# Mutating a minibinder against a Chitinophaga pyridoxamine 5'-phosphate oxidase domain protein

The target was a pyridoxamine 5'-phosphate oxidase N-terminal domain-containing protein from Chitinophaga, possibly a single domain of the full protein.

Target sequence: MTRKDLCAYLQSQSLAVVASINSVGAPQSAVVGIAVSNDMEIIFDTVDSSRKYANLMSDPRVALVIGWDNEVSVQLEGTARLLPPGEPDPLKEVYYGVFPEGRERTATWKGLVHFAITPHWVRYSDFKDQHNPVHEWDWK

Starting minibinder, 84 residues: SAFDFSLLDLFSLDDSSLENAKKVAKIGMQAATAMANNGYSKEEVKQLLKASKALKRAAEKKNDKDIKYGLSEVKHFLLIIVND

Predicted starting complex, target first:
């Protein structure tokens, strides 16, 4: 399995579980809708009143689980950054390519924001593959 | 939970059928009512209700493109608001 194969698999997924760290170091998780760029940036939207917003603004470390059907799962660790609200961004365009209604939502919902996650570690597990079930990358 | 639906079940309705559009529009309108009764902002309630009504109109007109757009809009709105 190549890095290109992994990226294509992730681009086929629409949801992830995102784990973030609150102000006292406790983990919190939520489901988010995702889009994945050709450079493995992972984009989701949320509201600035959410717990995950406050957590990621305080501590940008994030863990994701992406895809959990058909005996396949992807684990990913990385860092999140806020894409500046009210500004054009190529990564927002990647998100709108997956969720076209997200463009109007962003324009009309003032508390709505986008995060981009840069991965530094990824593990792909396919338990149907008895020969090479696990692939792992240090990602920059 | 104040909501009478499952997010996982909701996202399993990913074929943009006319019947699924009507079902999701109904879920969105019911969720907007529950939000209004459970301390959500008036803006959040208004946006969900607007999206749900637009999806209902798309289904009545049998406009496949507007159905697909509206399904994604209502489902994603519920995800953003409810799953935190």
């Amino acid at each position: 399995m190549t890095r290109k194969d992994l990226c294509a698999y992730l681009q086929s997924q629409s949801l992830a579980v995102v784990a973030s760290i609150n102000s006292v170091g406790a983990p919190q998780s939520a489901v988010v809708g995702i889009a994945v760029s050709n450079d493995m940036e992972i984009i989701f939207d949320t509201v600035d009143s959410s717990r995950k917003y406050a957590n990621l603004m305080s501590d940008p470390r994030v863990a994701l689980v992406i895809g959990w059907d058909n005996e396949v799962s992807v684990q990913l660790e990385g860092t999140a950054r806020l894409l500046p609200p009210g500004e054009p961004d190529p990564l927002k365009e990647v998100y709108y390519g997956v969720f076209p209604e997200g463009r109007e939502r962003t324009a009309t919902w003032k508390g709505l924001v986008h995060f981009a996650i840069t991965p530094h570690w990824v593990r792909y597990s396919d338990f149907k593959d008895q020969h090479n079930p696990v692939h792992e990358w240090d990602w920059k | 939970s104040a909501f009478d639906f499952s997010l996982l079940d909701l996202f399993s309705l990913d074929d943009s059928s006319l019947e699924n559009a009507k079902k999701v529009a109904k879920i969105g309108m019911q969720a907007a009512t529950a939000m209004a009764n459970n301390g959500y902002s008036k803006e959040e309630v208004k946006q969900l209700l607007k999206a749900s009504k637009a999806l209902k109109r798309a289904a009545e007109k049998k406009n496949d493109k507007d159905i697909k757009y509206g399904l994604s809009e209502v489902k994603h709105f519920l995800l953003i608001i409810v799953n935190d």

The site on the target combined strand residues (including Leu15, Val31, Asp45 and Val47), helical residues (Arg51, Lys52, Tyr95, Glu101, Glu104 and Arg105) and loop residues (Phe99 and Trp109). The starting binder met it mainly through its fourth helix and C-terminal Asp84.

All structures were computed, so every effect on binding reported here is a prediction rather than a measurement. Each mutant was built on and compared with the template, the best design up to that point. Mutations always refer to binder residues.

## 1. His76→Phe + Leu79→Tyr + Ile80→Trp

His76→Phe + Leu79→Tyr + Ile80→Trp: a far worse binder by prediction. In the template, His76 hydrogen-bonded to target Asp45 and Tyr95, Leu79 lay against target Val31 and Val32, and Ile80 sat among target Val47, Arg105 and Trp109. The mutant could not be placed reliably on the target. Phenylalanine cannot make histidine's hydrogen bonds, and the larger rings may have crowded the helix face, but these effects could not be separated. The template was retained.

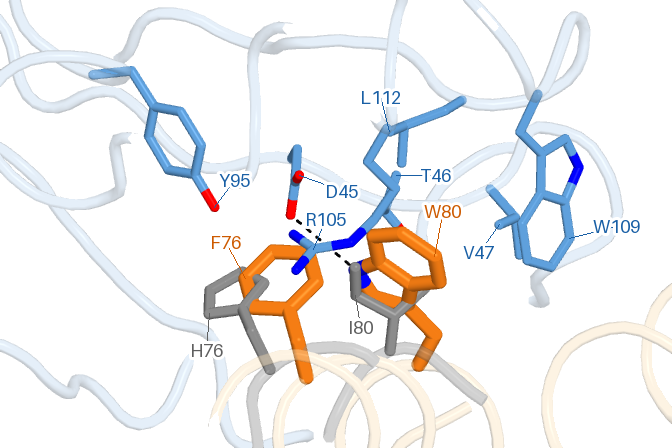
Ile80→Trp and His76→Phe near target Asp45, Val47, Tyr95 and Trp109, with old side chains in gray, new ones in orange and target residues in blue. Dashes in these pictures mark polar contacts in a single prediction; the text goes by what most predictions agree on, which may be fewer bonds.

## 2. Phe11→Tyr + Ile80→Gly

As far as binding the target went, Phe11→Tyr + Ile80→Gly was predicted to be detrimental. Phe11, in the first helix, had touched target Leu15, and no dependable complex emerged for the mutant. Glycine removes the nonpolar side chain at position 80 and tends to destabilize helices, making it the likelier cause, although it was not tested alone. Neither mutation was kept.

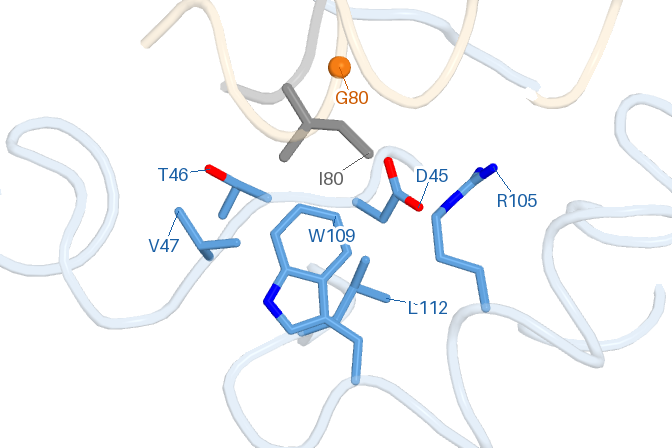
Ile80→Gly laid onto the template's pose, near target Val47, Arg105 and Trp109.

## 3. Asn83→Trp

With Asn83→Trp installed, the binder was predicted to be inferior. Asn83, at the end of the fourth helix, had rested on target Ala30 and Val31 and hydrogen-bonded to the Val31 backbone. The mutant's position on the target was uncertain. A bulky indole probably fitted poorly where a small amide had met the strand, and asparagine stayed.

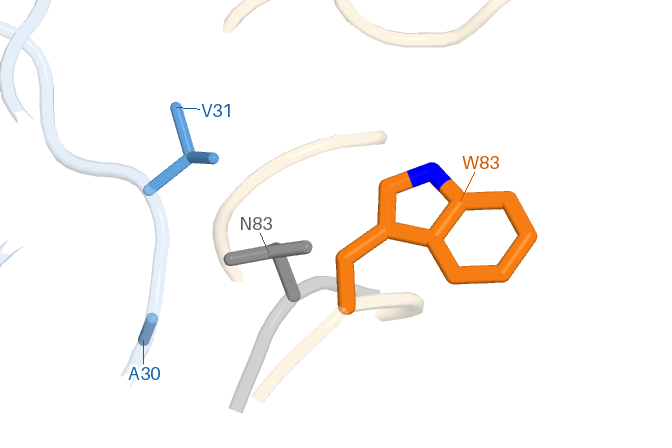
Asn83→Trp beside target Ala30 and Val31.

## 4. His76→Asp

His76→Asp: a worse predicted binder, with no reliable pose. Besides its hydrogen bonds, the histidine ring had packed against target Phe99 and Arg105. Aspartate offered no ring and would have brought a negative charge close to target Asp45, either of which could explain the result. The template was unchanged.

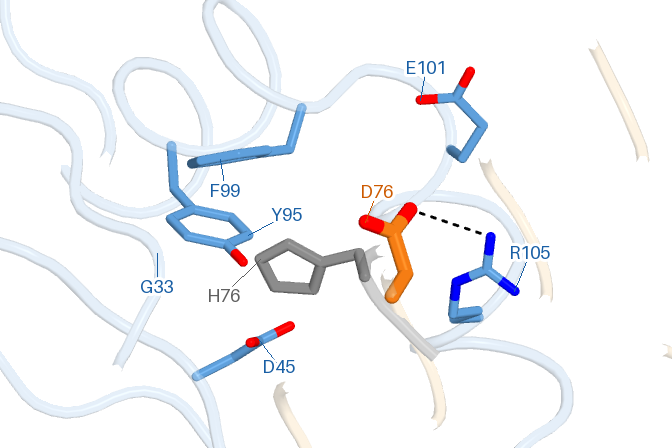
His76→Asp among target Asp45, Tyr95, Phe99 and Arg105.

## 5. Tyr69→Asn + Asp84→Glu

For binding, Tyr69→Asn + Asp84→Glu was predicted to be about neutral. Tyr69 had covered target Pro100 and Glu101 and hydrogen-bonded to Glu104, whereas the shorter asparagine reached only Glu101. Glu84 kept a backbone hydrogen bond with target Arg51 but lacked the aspartate's salt bridge to Lys52.

Elsewhere, binder Ser72 lost its hydrogen bond to target Glu101, while binder Glu73 gained a salt bridge to target Arg105 that may have offset the losses. The mutant was not carried forward.

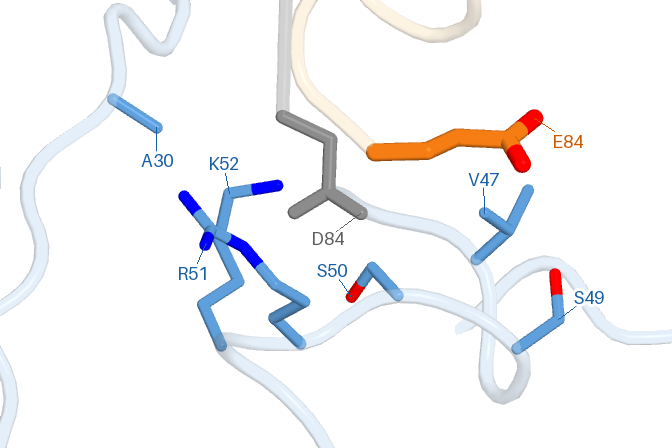
Asp84→Glu near target Val47, Ser50, Arg51 and Lys52.

## 6. Glu44→Leu + Asp84→Glu

Carrying Glu44→Leu + Asp84→Glu, the binder was expected to prove inferior. Glu44, in the third helix, had only grazed target Trp109, and the mutant yielded no trustworthy pose. Because Glu84 had been tolerated in mutant 5, suspicion fell on Leu44 or the pairing, though so faint a contact did not explain the decline. Both mutations were dropped.

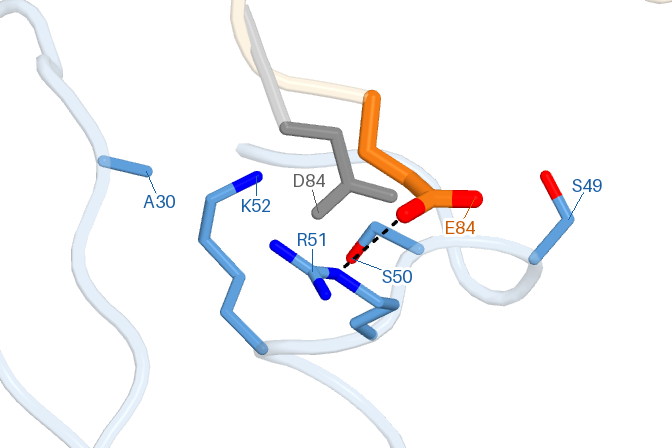
Asp84→Glu beside target Ser50, Arg51 and Lys52.

## 7. His76→Lys

His76→Lys: a worse binder in the model, which could not be positioned with confidence. Lysine could in principle pair with target Asp45, but it would also sit near the positive Arg105. With both charges now disfavored, this mixed pocket appeared to suit a largely neutral ring that could pack and donate a hydrogen bond. The template stood.

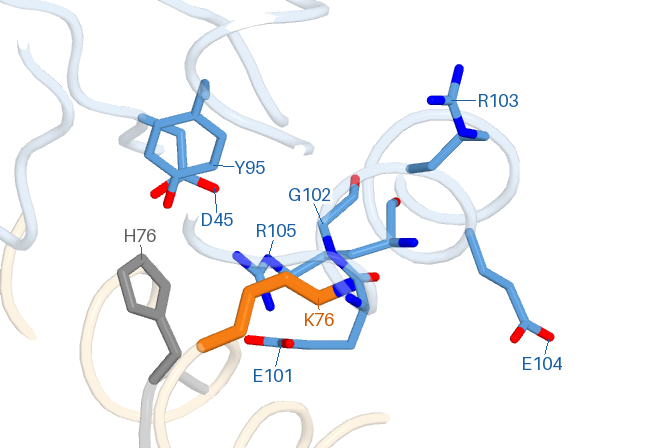
His76→Lys laid onto the template's pose, near target Asp45, Tyr95, Glu101 and Arg105.

## 8. Gln47→Lys + Glu73→Leu + Phe77→Leu

In terms of predicted binding, Gln47→Lys + Glu73→Leu + Phe77→Leu was roughly neutral. Lys47, in the third helix, packed against target Trp109, where glutamine had only brushed Thr108. Position 73 shifted its contact from target Glu101 to Arg105, and Leu77 met Trp109 as phenylalanine had. Binder Asp84 switched its salt bridge from target Lys52 to Arg51. Contacts seemed to have been exchanged for others of similar value, and the template was kept.

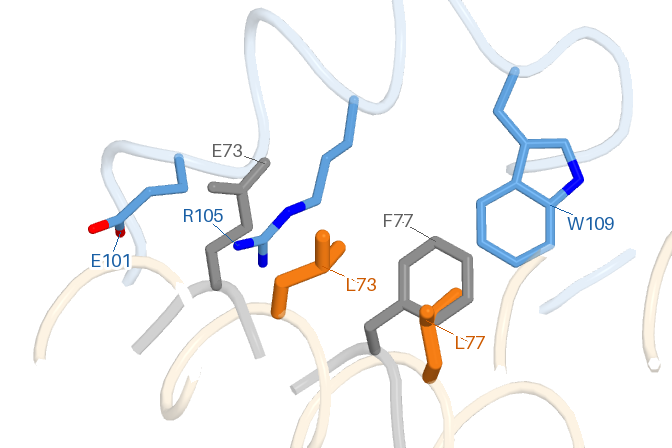
Glu73→Leu and Phe77→Leu near target Glu101, Arg105 and Trp109.

## 9. His76→Trp

With His76→Trp installed, the binder was predicted to be superior. Tryptophan kept the hydrogen bond to target Asp45, gave up Tyr95 and Phe99, and packed against Asp45, Val47, Arg105, Trp109 and Leu112. The indole probably succeeded by burying more surface while still supplying a ring NH.

The pose shifted, bringing binder Lys68 against target Glu101 and breaking the hydrogen bond from binder Asn83 to target Val31. This mutant became the template.

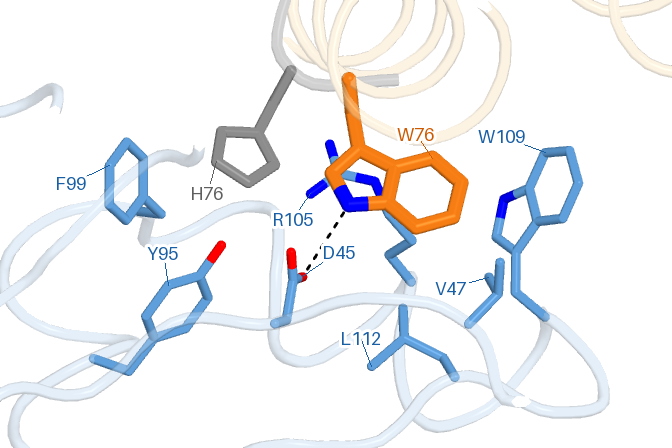
His76→Trp among target Asp45, Val47, Arg105, Trp109 and Leu112.

## 10. Lys68→Arg + Ser72→Ile

Lys68→Arg + Ser72→Ile: a far worse predicted binder. In the new template, Lys68 formed a salt bridge with target Glu101, and Ser72 touched Glu101 and hydrogen-bonded to target Arg105. No reliable complex was obtained for the mutant. Arginine preserved the charge, so the bulkier, hydroxyl-free isoleucine was the more plausible cause, though this was unproven. Neither mutation was adopted.

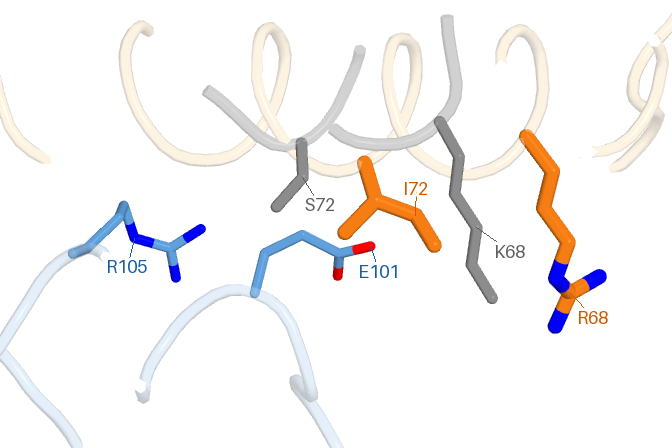
Ser72→Ile and Lys68→Arg beside target Glu101 and Arg105.

## 11. Leu8→Asn + Glu73→Leu + Asn83→Asp

As far as binding went, Leu8→Asn + Glu73→Leu + Asn83→Asp was computed to be detrimental. Glu73 had made a salt bridge to target Arg105 and a hydrogen bond to Trp109, whereas leucine merely lay against Glu101. Binder Ser72 also lost its bonds to Arg105, and position 8 lost its faint contact with the target. Asp83 gained a hydrogen bond to the target Val31 backbone, apparently too little to compensate. The template remained.

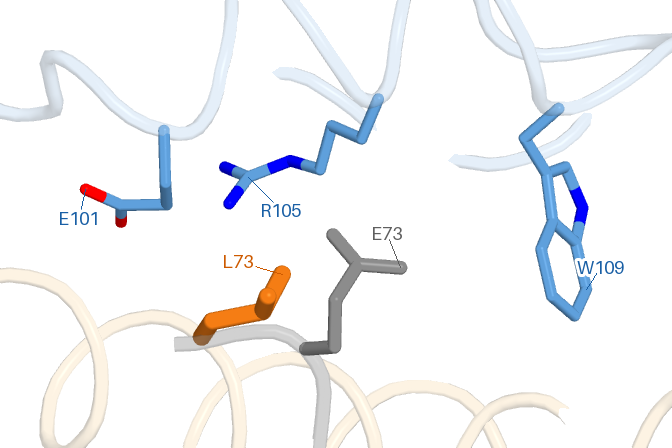
Glu73→Leu near target Glu101, Arg105 and Trp109.

## 12. Lys68→Leu + Phe77→Tyr + Leu79→Gln

With Lys68→Leu + Phe77→Tyr + Leu79→Gln in place, the modeled binder was inferior. Leu68 could not keep the salt bridge to target Glu101, while Tyr77 still packed against target Trp109. Gln79 exchanged nonpolar contact with target Val31 and Val32 for a hydrogen bond to the Val31 backbone. Binder Asp84 also lost its salt bridge to target Lys52. The lost ion pairs and packing may have outweighed the new hydrogen bonds, and the mutant was set aside.

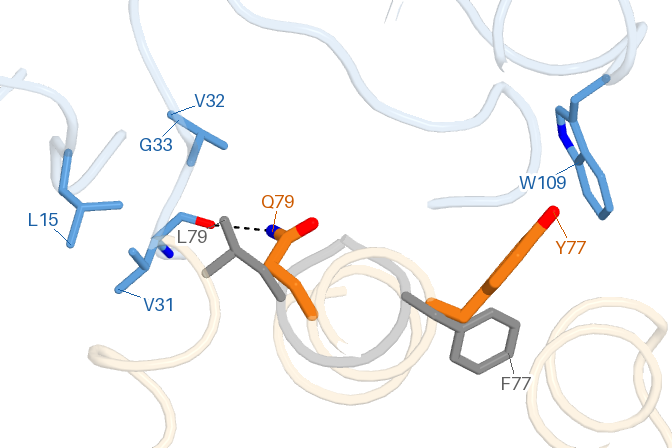
Leu79→Gln and Phe77→Tyr with target Val31, Val32 and Trp109.

## 13. Glu73→Phe + Trp76→His

Glu73→Phe + Trp76→His: a better binder by prediction. Phe73 gave up the glutamate's polar bonds and lay against target Glu101 and Glu104, while the restored His76 packed only against target Phe99. The pose shifted, and the third helix engaged the target: binder Glu44 hydrogen-bonded to Trp109, and binder Gln47 to the Thr108 backbone.

This mutant became the template. It differed from the starting design only by Phe73, which pointed to that residue as the source of the gain over the start. The ring presumably covered the glutamates' aliphatic portions without adding a like charge.

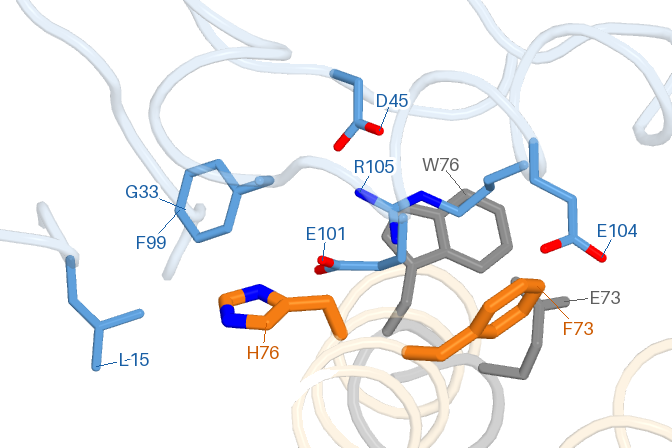
Trp76→His and Glu73→Phe near target Phe99, Glu101, Glu104 and Arg105.

## 14. Gln47→His + Phe73→His + Leu79→Tyr

For binding the target, Gln47→His + Phe73→His + Leu79→Tyr was predicted to be strongly detrimental. His47 kept the hydrogen bond to the target Thr108 backbone but lost the other bond to that residue. His73 touched the same glutamates as phenylalanine, and Tyr79 reached target Leu15 and Val31 but left Val32.

The pose moved, separating binder Phe11 from target Leu15 and binder Glu44 from target Trp109. The larger Tyr79 may have displaced the binder, but no single mutation could be blamed. None was kept.

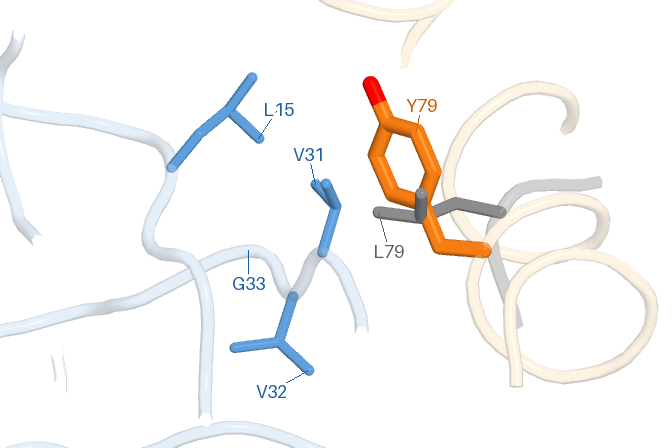
Leu79→Tyr near target Leu15, Val31 and Val32.

## 15. Ile81→Tyr

With Ile81→Tyr installed, the binder was expected to prove inferior. Isoleucine had packed against target Trp109, and tyrosine reached Val47 as well. Binder Phe73 and His76 also gained contacts, but binder Glu44 and Gln47 lost their hydrogen bonds to target Trp109 and Thr108. In this background, the larger ring seemed to cost the third helix more than the fourth gained. The template was retained.

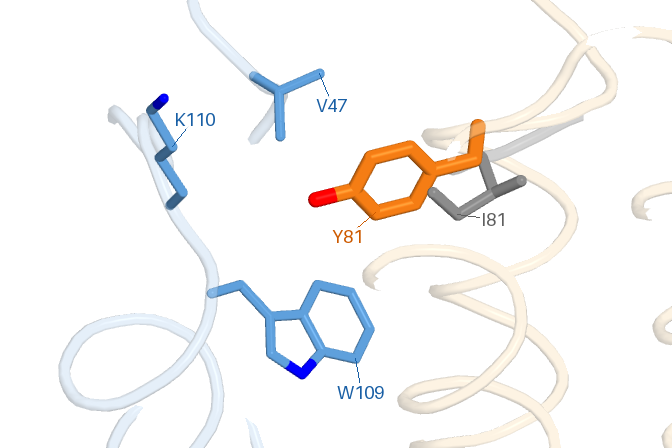
Ile81→Tyr near target Val47, Trp109 and Lys110.

## 16. Val45→Ala + Lys62→Tyr + Ile81→Tyr

Val45→Ala + Lys62→Tyr + Ile81→Tyr: a far better predicted binder. Tyr81 again spanned target Val47 and Trp109, and binder Glu44 again left Trp109, while binder Phe11 left target Leu15. This time the second helix engaged, with binder Thr33 hydrogen-bonding to Trp109 and both Thr33 and Ala36 packing against it.

Positions 45 and 62, in the third helix, made no stable target contact before or after mutation. Since Tyr81 alone had been unfavorable, one or both must have mattered, perhaps by altering how the binder's helices packed together. This mutant became the template.

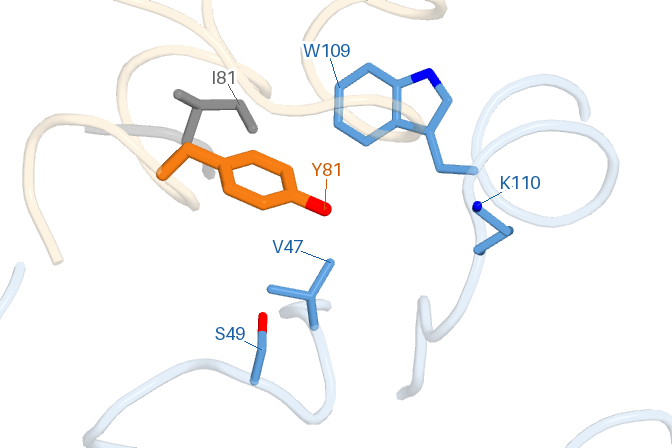
Ile81→Tyr with target Val47, Ser49, Trp109 and Lys110.

## 17. Ala32→Tyr + Ala36→Arg + Ser72→Asn

Where binding was concerned, Ala32→Tyr + Ala36→Arg + Ser72→Asn was predicted to be strongly detrimental. Ala36 had packed against target Trp109 and Ala32 had just reached it, but neither replacement held a contact. Binder Thr33 lost Trp109, and binder Asn37 lost its hydrogen bond to the target Thr108 backbone. Asn72 touched target Glu101 without serine's hydrogen bond. The larger side chains probably kept the second helix away from the target, though their effect was not isolated. The template was unchanged.

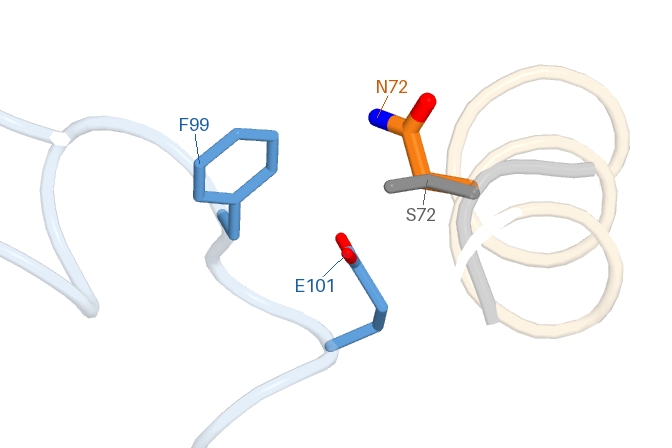
Ser72→Asn near target Phe99 and Glu101.

## Final design and the target's preferences

Mutant 16 was the best overall, with a confidently modeled interface and far better predicted binding than the start. It carried Val45→Ala + Lys62→Tyr + Glu73→Phe + Ile81→Tyr.

Final sequence: SAFDFSLLDLFSLDDSSLENAKKVAKIGMQAATAMANNGYSKEEAKQLLKASKALKRAAEKYNDKDIKYGLSFVKHFLLIYVND

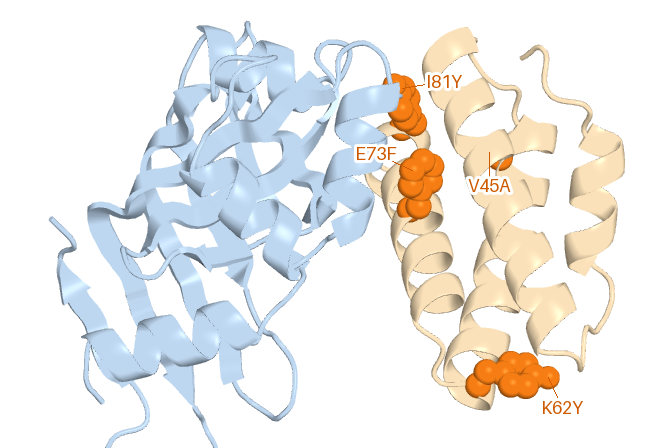
The whole final complex, with the target in pale blue, the binder in pale orange and side chains that differ from the start as orange spheres.

The predictions favored surrounding target Trp109 from two helices. The binder's fourth helix supplied aromatic Phe73, Phe77 and Tyr81, the last beneficial only in the company of Ala45 and Tyr62. Its second helix supplied small Thr33 and Ala36, while Asn37 hydrogen-bonded to target Thr108 and Lys110.

At binder position 76, the predictions favored a ring able to donate a hydrogen bond, either histidine or tryptophan. The best design also kept aliphatic Leu79 and Ile80 against the target's strands, Tyr69 and a small, polar Ser72 against its acidic Glu101 and Glu104 patch, and Asp84 against its Arg51 and Lys52.

The clearest changes to avoid were aspartate or lysine at 76 and tryptophan at 83. Larger residues at 32, 36, 72 and 79, and glycine or tryptophan at 80, also appeared only in mutants with poorer predicted binding, but always alongside other mutations, so those cautions were less certain.